# Tuning a nanobody against an N-acetyltransferase domain

A helix-borne tyrosine, flanked by a leucine and a glutamate from a nanobody's CDR3 loop, marked the binding site on the target, an N-acetyltransferase domain-containing protein. Every structure here came from a model, and every effect on binding was predicted from those structures rather than measured.

Target sequence: MTDLRFAKEPDASRYTLHRGDDLVSVLDYRDDGRTVAMTRAYTVPTFRGHGYAGELVERAVEELEARGDRKVIPVCWYVADWFDANPSRRGILNPRP

Starting nanobody: QVQLVESGGGLVRTGGSLRLSCAASGSISSNTLTKWYRQAPGLQREWIATITSSGIPDYASSVEGRFTGSRENEETVYLYLNNLEPEDTAVYYCEVVDLGDEERYWGQGTQVTVSS

Co-folded model of the target and the binder:
Amino acid sequence: MTDLRFAKEPDASRYTLHRGDDLVSVLDYRDDGRTVAMTRAYTVPTFRGHGYAGELVERAVEELEARGDRKVIPVCWYVADWFDANPSRRGILNPRP
Amino acid sequence: QVQLVESGGGLVRTGGSLRLSCAASGSISSNTLTKWYRQAPGLQREWIATITSSGIPDYASSVEGRFTGSRENEETVYLYLNNLEPEDTAVYYCEVVDLGDEERYWGQGTQVTVSS
């Protein structure tokens, strides 16, 4: 089993996933105090094909659901499609923008 | 390398039906979406349907009730077009989004022409 370390880095406006000391995936966002726009999902090329982007999005969504004070805009194509594949999680989406 | 092939397009009369298929060849993960789009001449490409890996469909309002998506297996999805109208004339494309491999694949499109 691979140890994955999820982190929110507010100063850099991103969520990260590490495997050991390696940064494997990044989810960039903009937070205006009410809405979190998820703008870019990126997995380092050598780590692609292991589902890390999906894991990172899921954990970021879990963090925001637990806070309960934000809605999400899926600006990034990966995030938008992640929500299409996970329709039970769409309750956190901003319904208008 | 994954290749997608759309098929099943053609010429039909108003009120007719067609079955489109989207078949993937090559290595794809079990965590995918298949999306259908269409593009009429001079217009922007329009999303019309999404079918999840488990076969759950979602539709654009412009086609809901007339079009039905279903998944045959991990590689093949169908889109049934019923009660076709001339405004449905377009090239229909499928996109496979592989969320496991973080890749997107497009087909070349299949023409649907609906005569009055």

Residues are numbered sequentially along each chain, not by an antibody scheme. The tyrosine was target Y78, and its binder neighbours were L99 and E102. Nearby, binder K35 formed salt bridges with target D81 and D84, and binder V97 lay against target W77 and D81. Each round made one replacement in the template, the best nanobody so far.

## The helical face and its rim

Round 1 tried L99->F in CDR3. The leucine had hydrogen-bonded through its backbone to target Y78 and nestled against Y78, D81 and W82. The replacement was predicted to destabilize the complex severely. No reliable binding pose emerged, so crowding by the larger ring was only a plausible explanation.

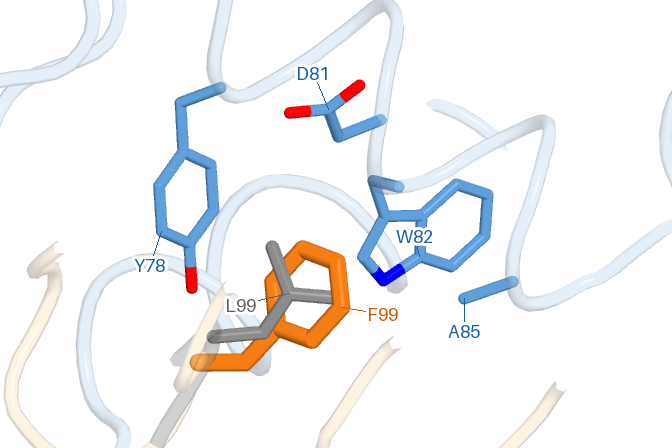
L99->F beside target Y78, D81, W82 and A85, with the old side chain gray, the new one orange and target residues blue. Here and below, any dashes link polar atoms that lie close in one sampled model; the description keeps to bonds found in a majority of the models.

Round 2 made D58->E in CDR2, where the aspartate only grazed target R90. This was predicted to stabilize the complex, and E58 entered the template. The glutamate formed a salt bridge with R90, although it also approached the negative charge of target D84. Its extra methylene probably supplied the reach for an attraction that outweighed that repulsion.

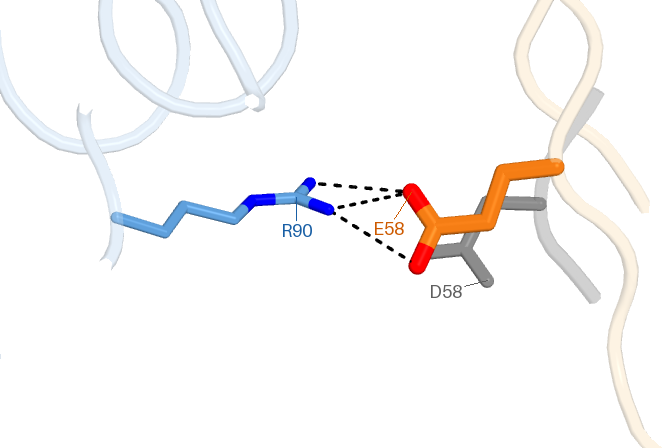
D58->E with target R90.

Round 3 introduced L99->Y at the leucine seated among target Y78, D81 and W82. Strong destabilization was predicted, and the template kept leucine. As with phenylalanine, the variant could not be placed with confidence, suggesting that an aromatic ring fitted poorly here with or without a hydroxyl.

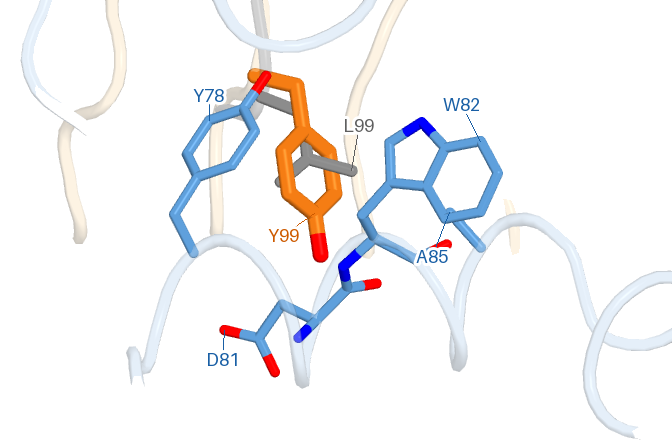
L99->Y laid onto the earlier design's pose, near target Y78, D81, W82 and A85.

## CDR3 along the target's loop and strand

Round 4 tested G100->N at a glycine in faint contact with target loop residues G49, H50 and G51. The replacement was predicted to stabilize the complex and was carried forward. N100 made a backbone-to-backbone hydrogen bond with G49 and rested against G49 and G51, while binder L99 lost contact with target W82. Asparagine is less flexible than glycine and may have held the backbone in a shape suited to that bond.

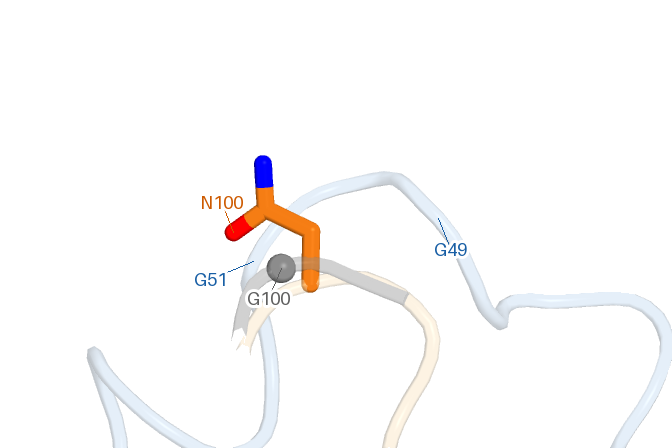
G100->N beside target G49 and G51.

In round 5, E102->I replaced a glutamate that hydrogen-bonded to target strand residue T43 and touched A53 and Y78. The complex was predicted to become much less stable, so E102 stayed. Isoleucine contacted target A41, Y42, A53, W77 and Y78, but the T43 bond was gone. Binder N100 also lost its bond to target G49, whose backbone bonded to binder D101 instead. Broader nonpolar contact apparently could not make up for the original polar arrangement.

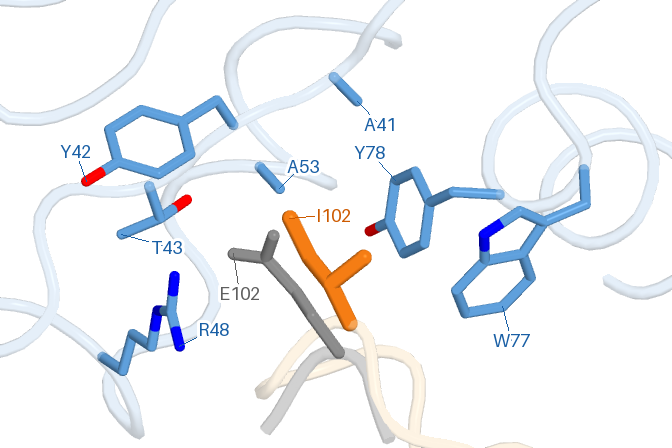
E102->I among target A41, Y42, T43, A53, W77 and Y78.

## CDR1, CDR2 and CDR3 around the helices

Round 6 made L33->F in CDR1, where leucine lay against target D81, D84 and A85. This was predicted to destabilize the complex greatly and was discarded. Phenylalanine touched the same residues, and binder E58 no longer sat close to target D84. Those contacts did not explain the loss, though the ring's bulk may have been unwelcome.

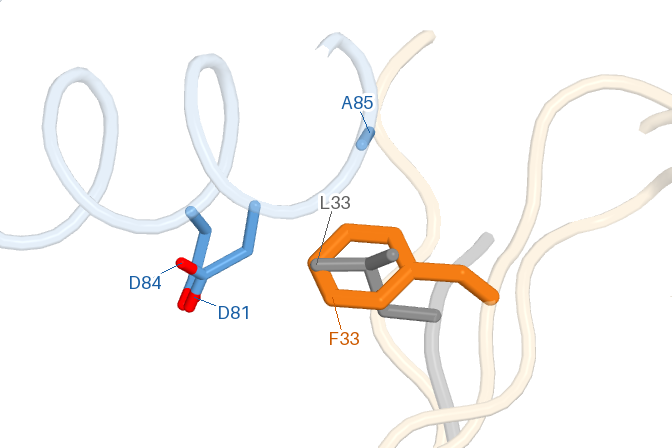
L33->F against target D81, D84 and A85.

Round 7 applied E102->L to the CDR3 glutamate bonded to target T43 and resting on A53 and Y78. A large destabilization was predicted, leaving the template unchanged. The variant had no dependable pose. Like isoleucine, leucine cannot hydrogen-bond through its side chain, which pointed to a need for a polar partner for T43.

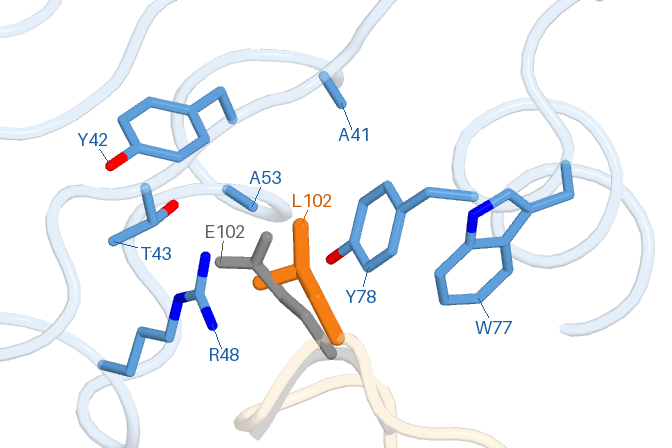
E102->L near target T43, A53, W77 and Y78.

Round 8 tried R104->G at a CDR3 arginine that leaned on target W77. The replacement was predicted to destabilize the complex and was not kept. Glycine made no persistent target contact. Arginine's long chain and flat guanidinium group can cover a tryptophan ring, and losing that cover was the likely cost.

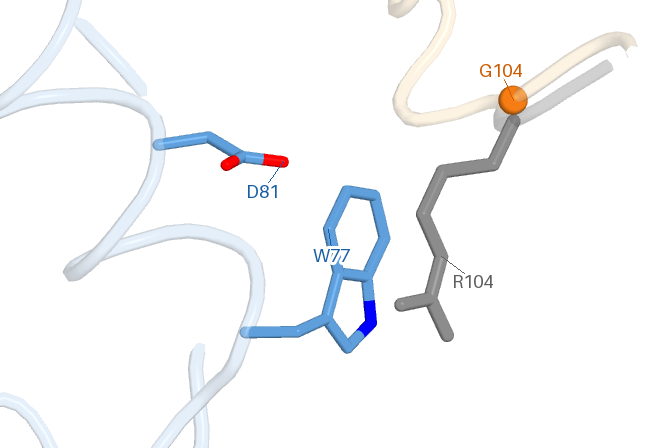
R104->G with target W77 and D81.

Round 9 introduced L33->V at the leucine spanning target D81, D84 and A85. The prediction was a less stable complex, and leucine remained. Valine kept D84 and A85 but lost D81. Binder K35 gained packing against target D84, as did binder T52 against target A85 and P87, but these gains seemingly did not offset the shorter reach.

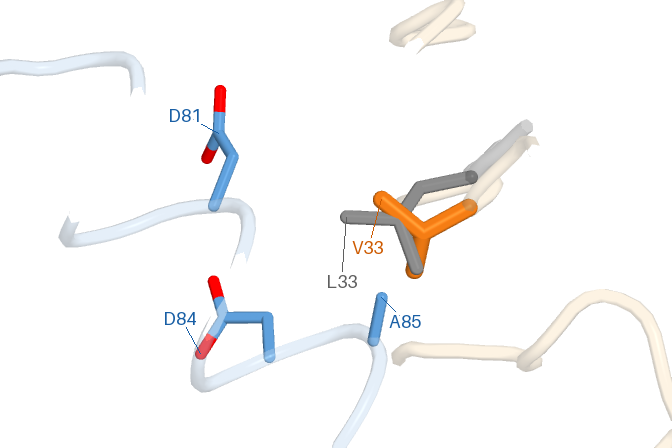
L33->V beside target D81, D84 and A85.

Round 10 tested T52->I in CDR2, where the template's threonine just brushed target D84 and A85. Predicted stability was essentially unchanged, and the template kept threonine. Isoleucine made equally marginal contact, so the position was probably too peripheral for this change in polarity to matter.

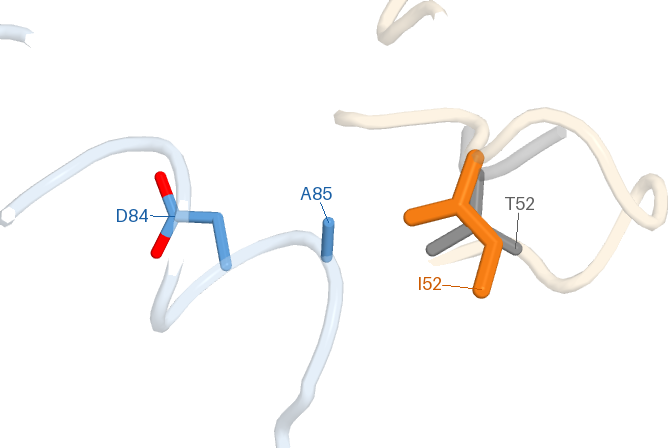
T52->I near target D84 and A85.

## The R48 loop and the helix around D81

Round 11 made D101->Y in CDR3, at an aspartate that scarcely reached target R48 and G49. The replacement was predicted to stabilize the complex, and Y101 joined E58 and N100 in the template. Tyrosine settled against both target residues, and binder E102 gained a hydrogen bond to the backbone of target T43. The broad ring likely offered the loop more surface than aspartate had, and may have helped position its neighbour.

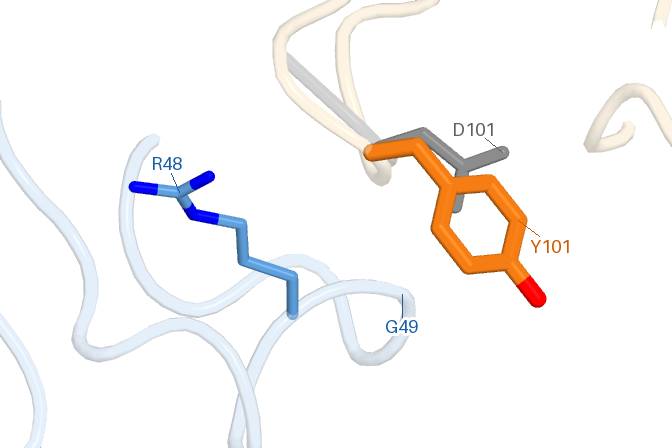
D101->Y with target R48 and G49.

In round 12, L33->N exchanged the leucine contacting target D81, D84 and A85 for an amide. It was predicted neither to stabilize nor to destabilize the complex appreciably, so L33 stayed. Asparagine hydrogen-bonded to the side chain and backbone of D81, and binder V97 regained contact with target W77. With a branching pattern like leucine's, asparagine seemed to trade packing for polar bonds about evenly.

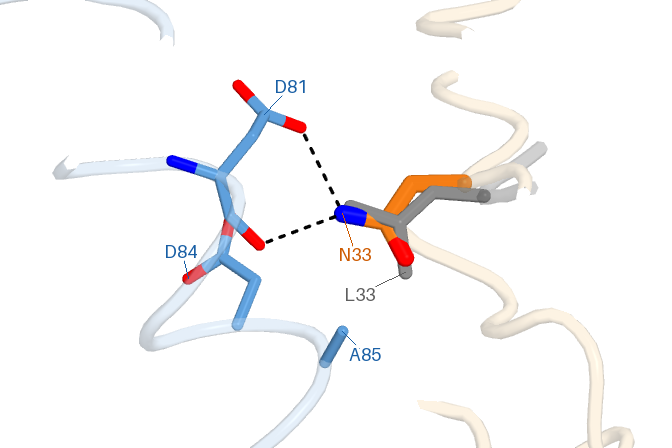
L33->N facing target D81, D84 and A85.

Round 13 tried L99->T. The leucine now touched target Y78 and D81 and still bonded to Y78 through its backbone. Predicted stability fell sharply, and the replacement was dropped. Threonine preserved the bond and contact with Y78 but lost D81, while binder E102 lost its bond to the target T43 backbone. The smaller, more polar side chain probably filled the space poorly.

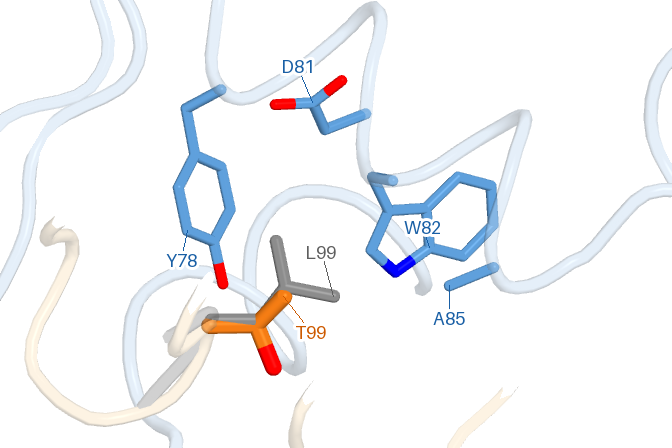
L99->T among target Y78, D81, W82 and A85.

Round 14 introduced L33->W where leucine covered target D81, D84 and A85. This was predicted to destabilize the complex heavily and was set aside. Tryptophan contacted only D84 and A85. Binder E58 lost both its salt bridge to target R90 and its proximity to D84, and binder L99 lost target D81. The large indole may have pushed the partners out of register.

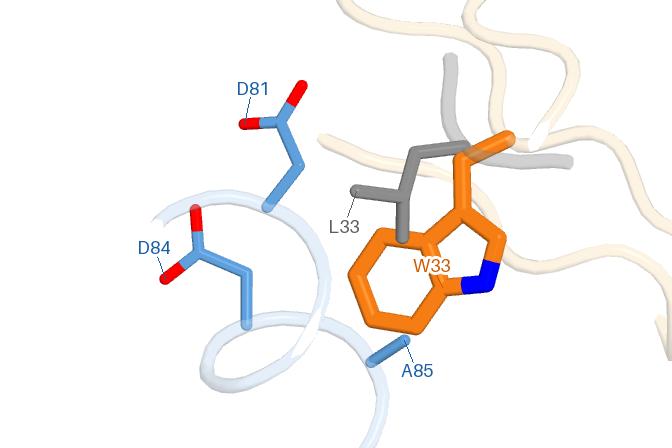
L33->W beside target D81, D84 and A85.

Round 15 applied N100->Y to the asparagine that rested on target G49 and paired with its backbone. A far less stable complex was predicted, and N100 was retained. Tyrosine lay against target H50 and G51, with the backbone bond shifted to G51. Binder L99 regained target W82, but binder Y101 lost target R48 and binder E102 lost its bond to the target T43 backbone. Accommodating the ring apparently displaced its CDR3 neighbours.

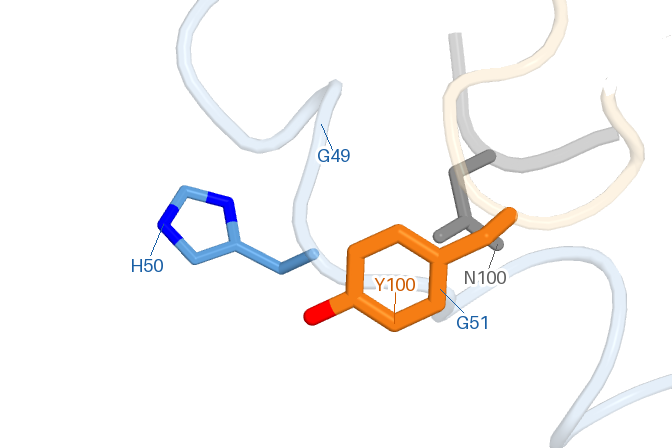
N100->Y along target G49, H50 and G51.

Round 16 tested L33->Y at the leucine lying across target D81, D84 and A85. The replacement was predicted to destabilize the complex strongly and was not adopted. Tyrosine kept those contacts and hydrogen-bonded to the side chain and backbone of D81. Binder E58 was no longer near target D84, and binder E102 lost its bond to the target T43 backbone. Since asparagine had made similar bonds without penalty, ring size was the likelier problem.

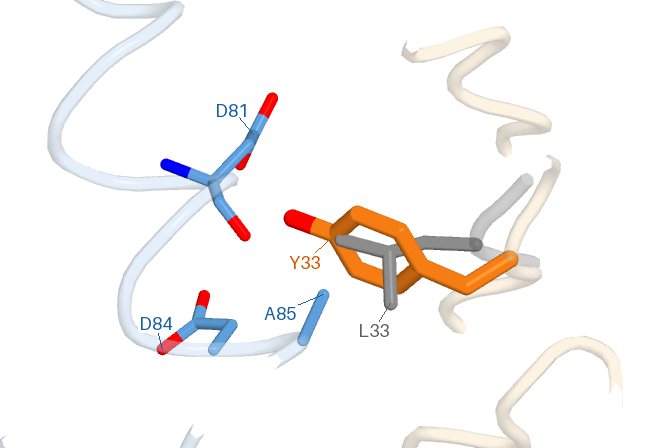
L33->Y against target D81, D84 and A85.

Round 17 made L99->I, substituting an isomer for the leucine that bonded to target Y78 and touched Y78 and D81. Severe destabilization was predicted, and the template stood. Isoleucine kept these interactions and added target A85, but binder E102 lost its bond to the target T43 backbone. The local contacts did not account for so large a loss. Branching next to the backbone, shared with threonine, may have disturbed CDR3.

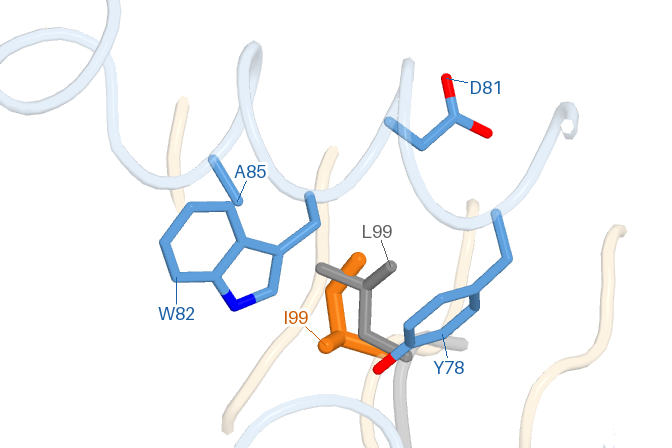
L99->I among target Y78, D81, W82 and A85.

## The whole interface

The best design carried D58->E + G100->N + D101->Y. Together these were predicted to stabilize the complex greatly relative to the start, and the interface was modelled with confidence.

Final nanobody: QVQLVESGGGLVRTGGSLRLSCAASGSISSNTLTKWYRQAPGLQREWIATITSSGIPEYASSVEGRFTGSRENEETVYLYLNNLEPEDTAVYYCEVVDLNYEERYWGQGTQVTVSS

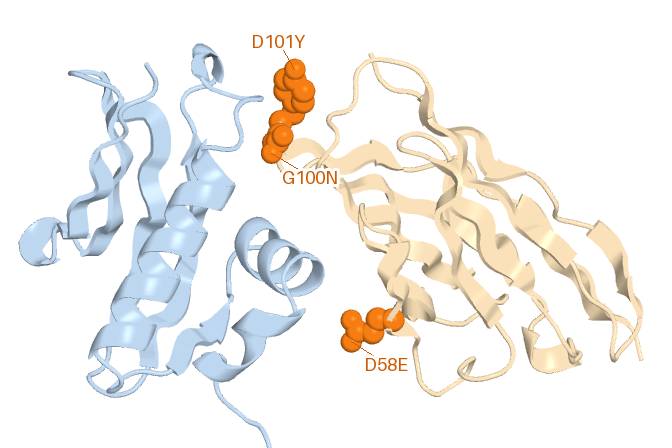
The final complex, with the target pale blue, the binder pale orange and the side chains that differ from the start as orange spheres.

The predictions favored a CDR3 that linked the target's helix, loop and strand. That meant leucine at binder position 99 against target Y78 and D81, asparagine at 100 with its backbone paired to G49, tyrosine at 101 over R48, glutamate at 102 bonded to T43, and arginine at 104 covering W77. Outside CDR3, they favored a medium-sized leucine or asparagine at 33 and an acid at 58 long enough to reach target R90. Binder K35 and V97 also contacted the helix in the final model, but neither was varied.

The predictions argued against aromatic rings at 33 and 99, tyrosine at 100, side chains branched next to the backbone at 33 and 99, aliphatic replacements at 102, and removing the side chain at 104. Extra contacts alone were a poor guide, and the favored replacements strengthened marginal positions while preserving the hydrogen bonds to target Y78 and T43.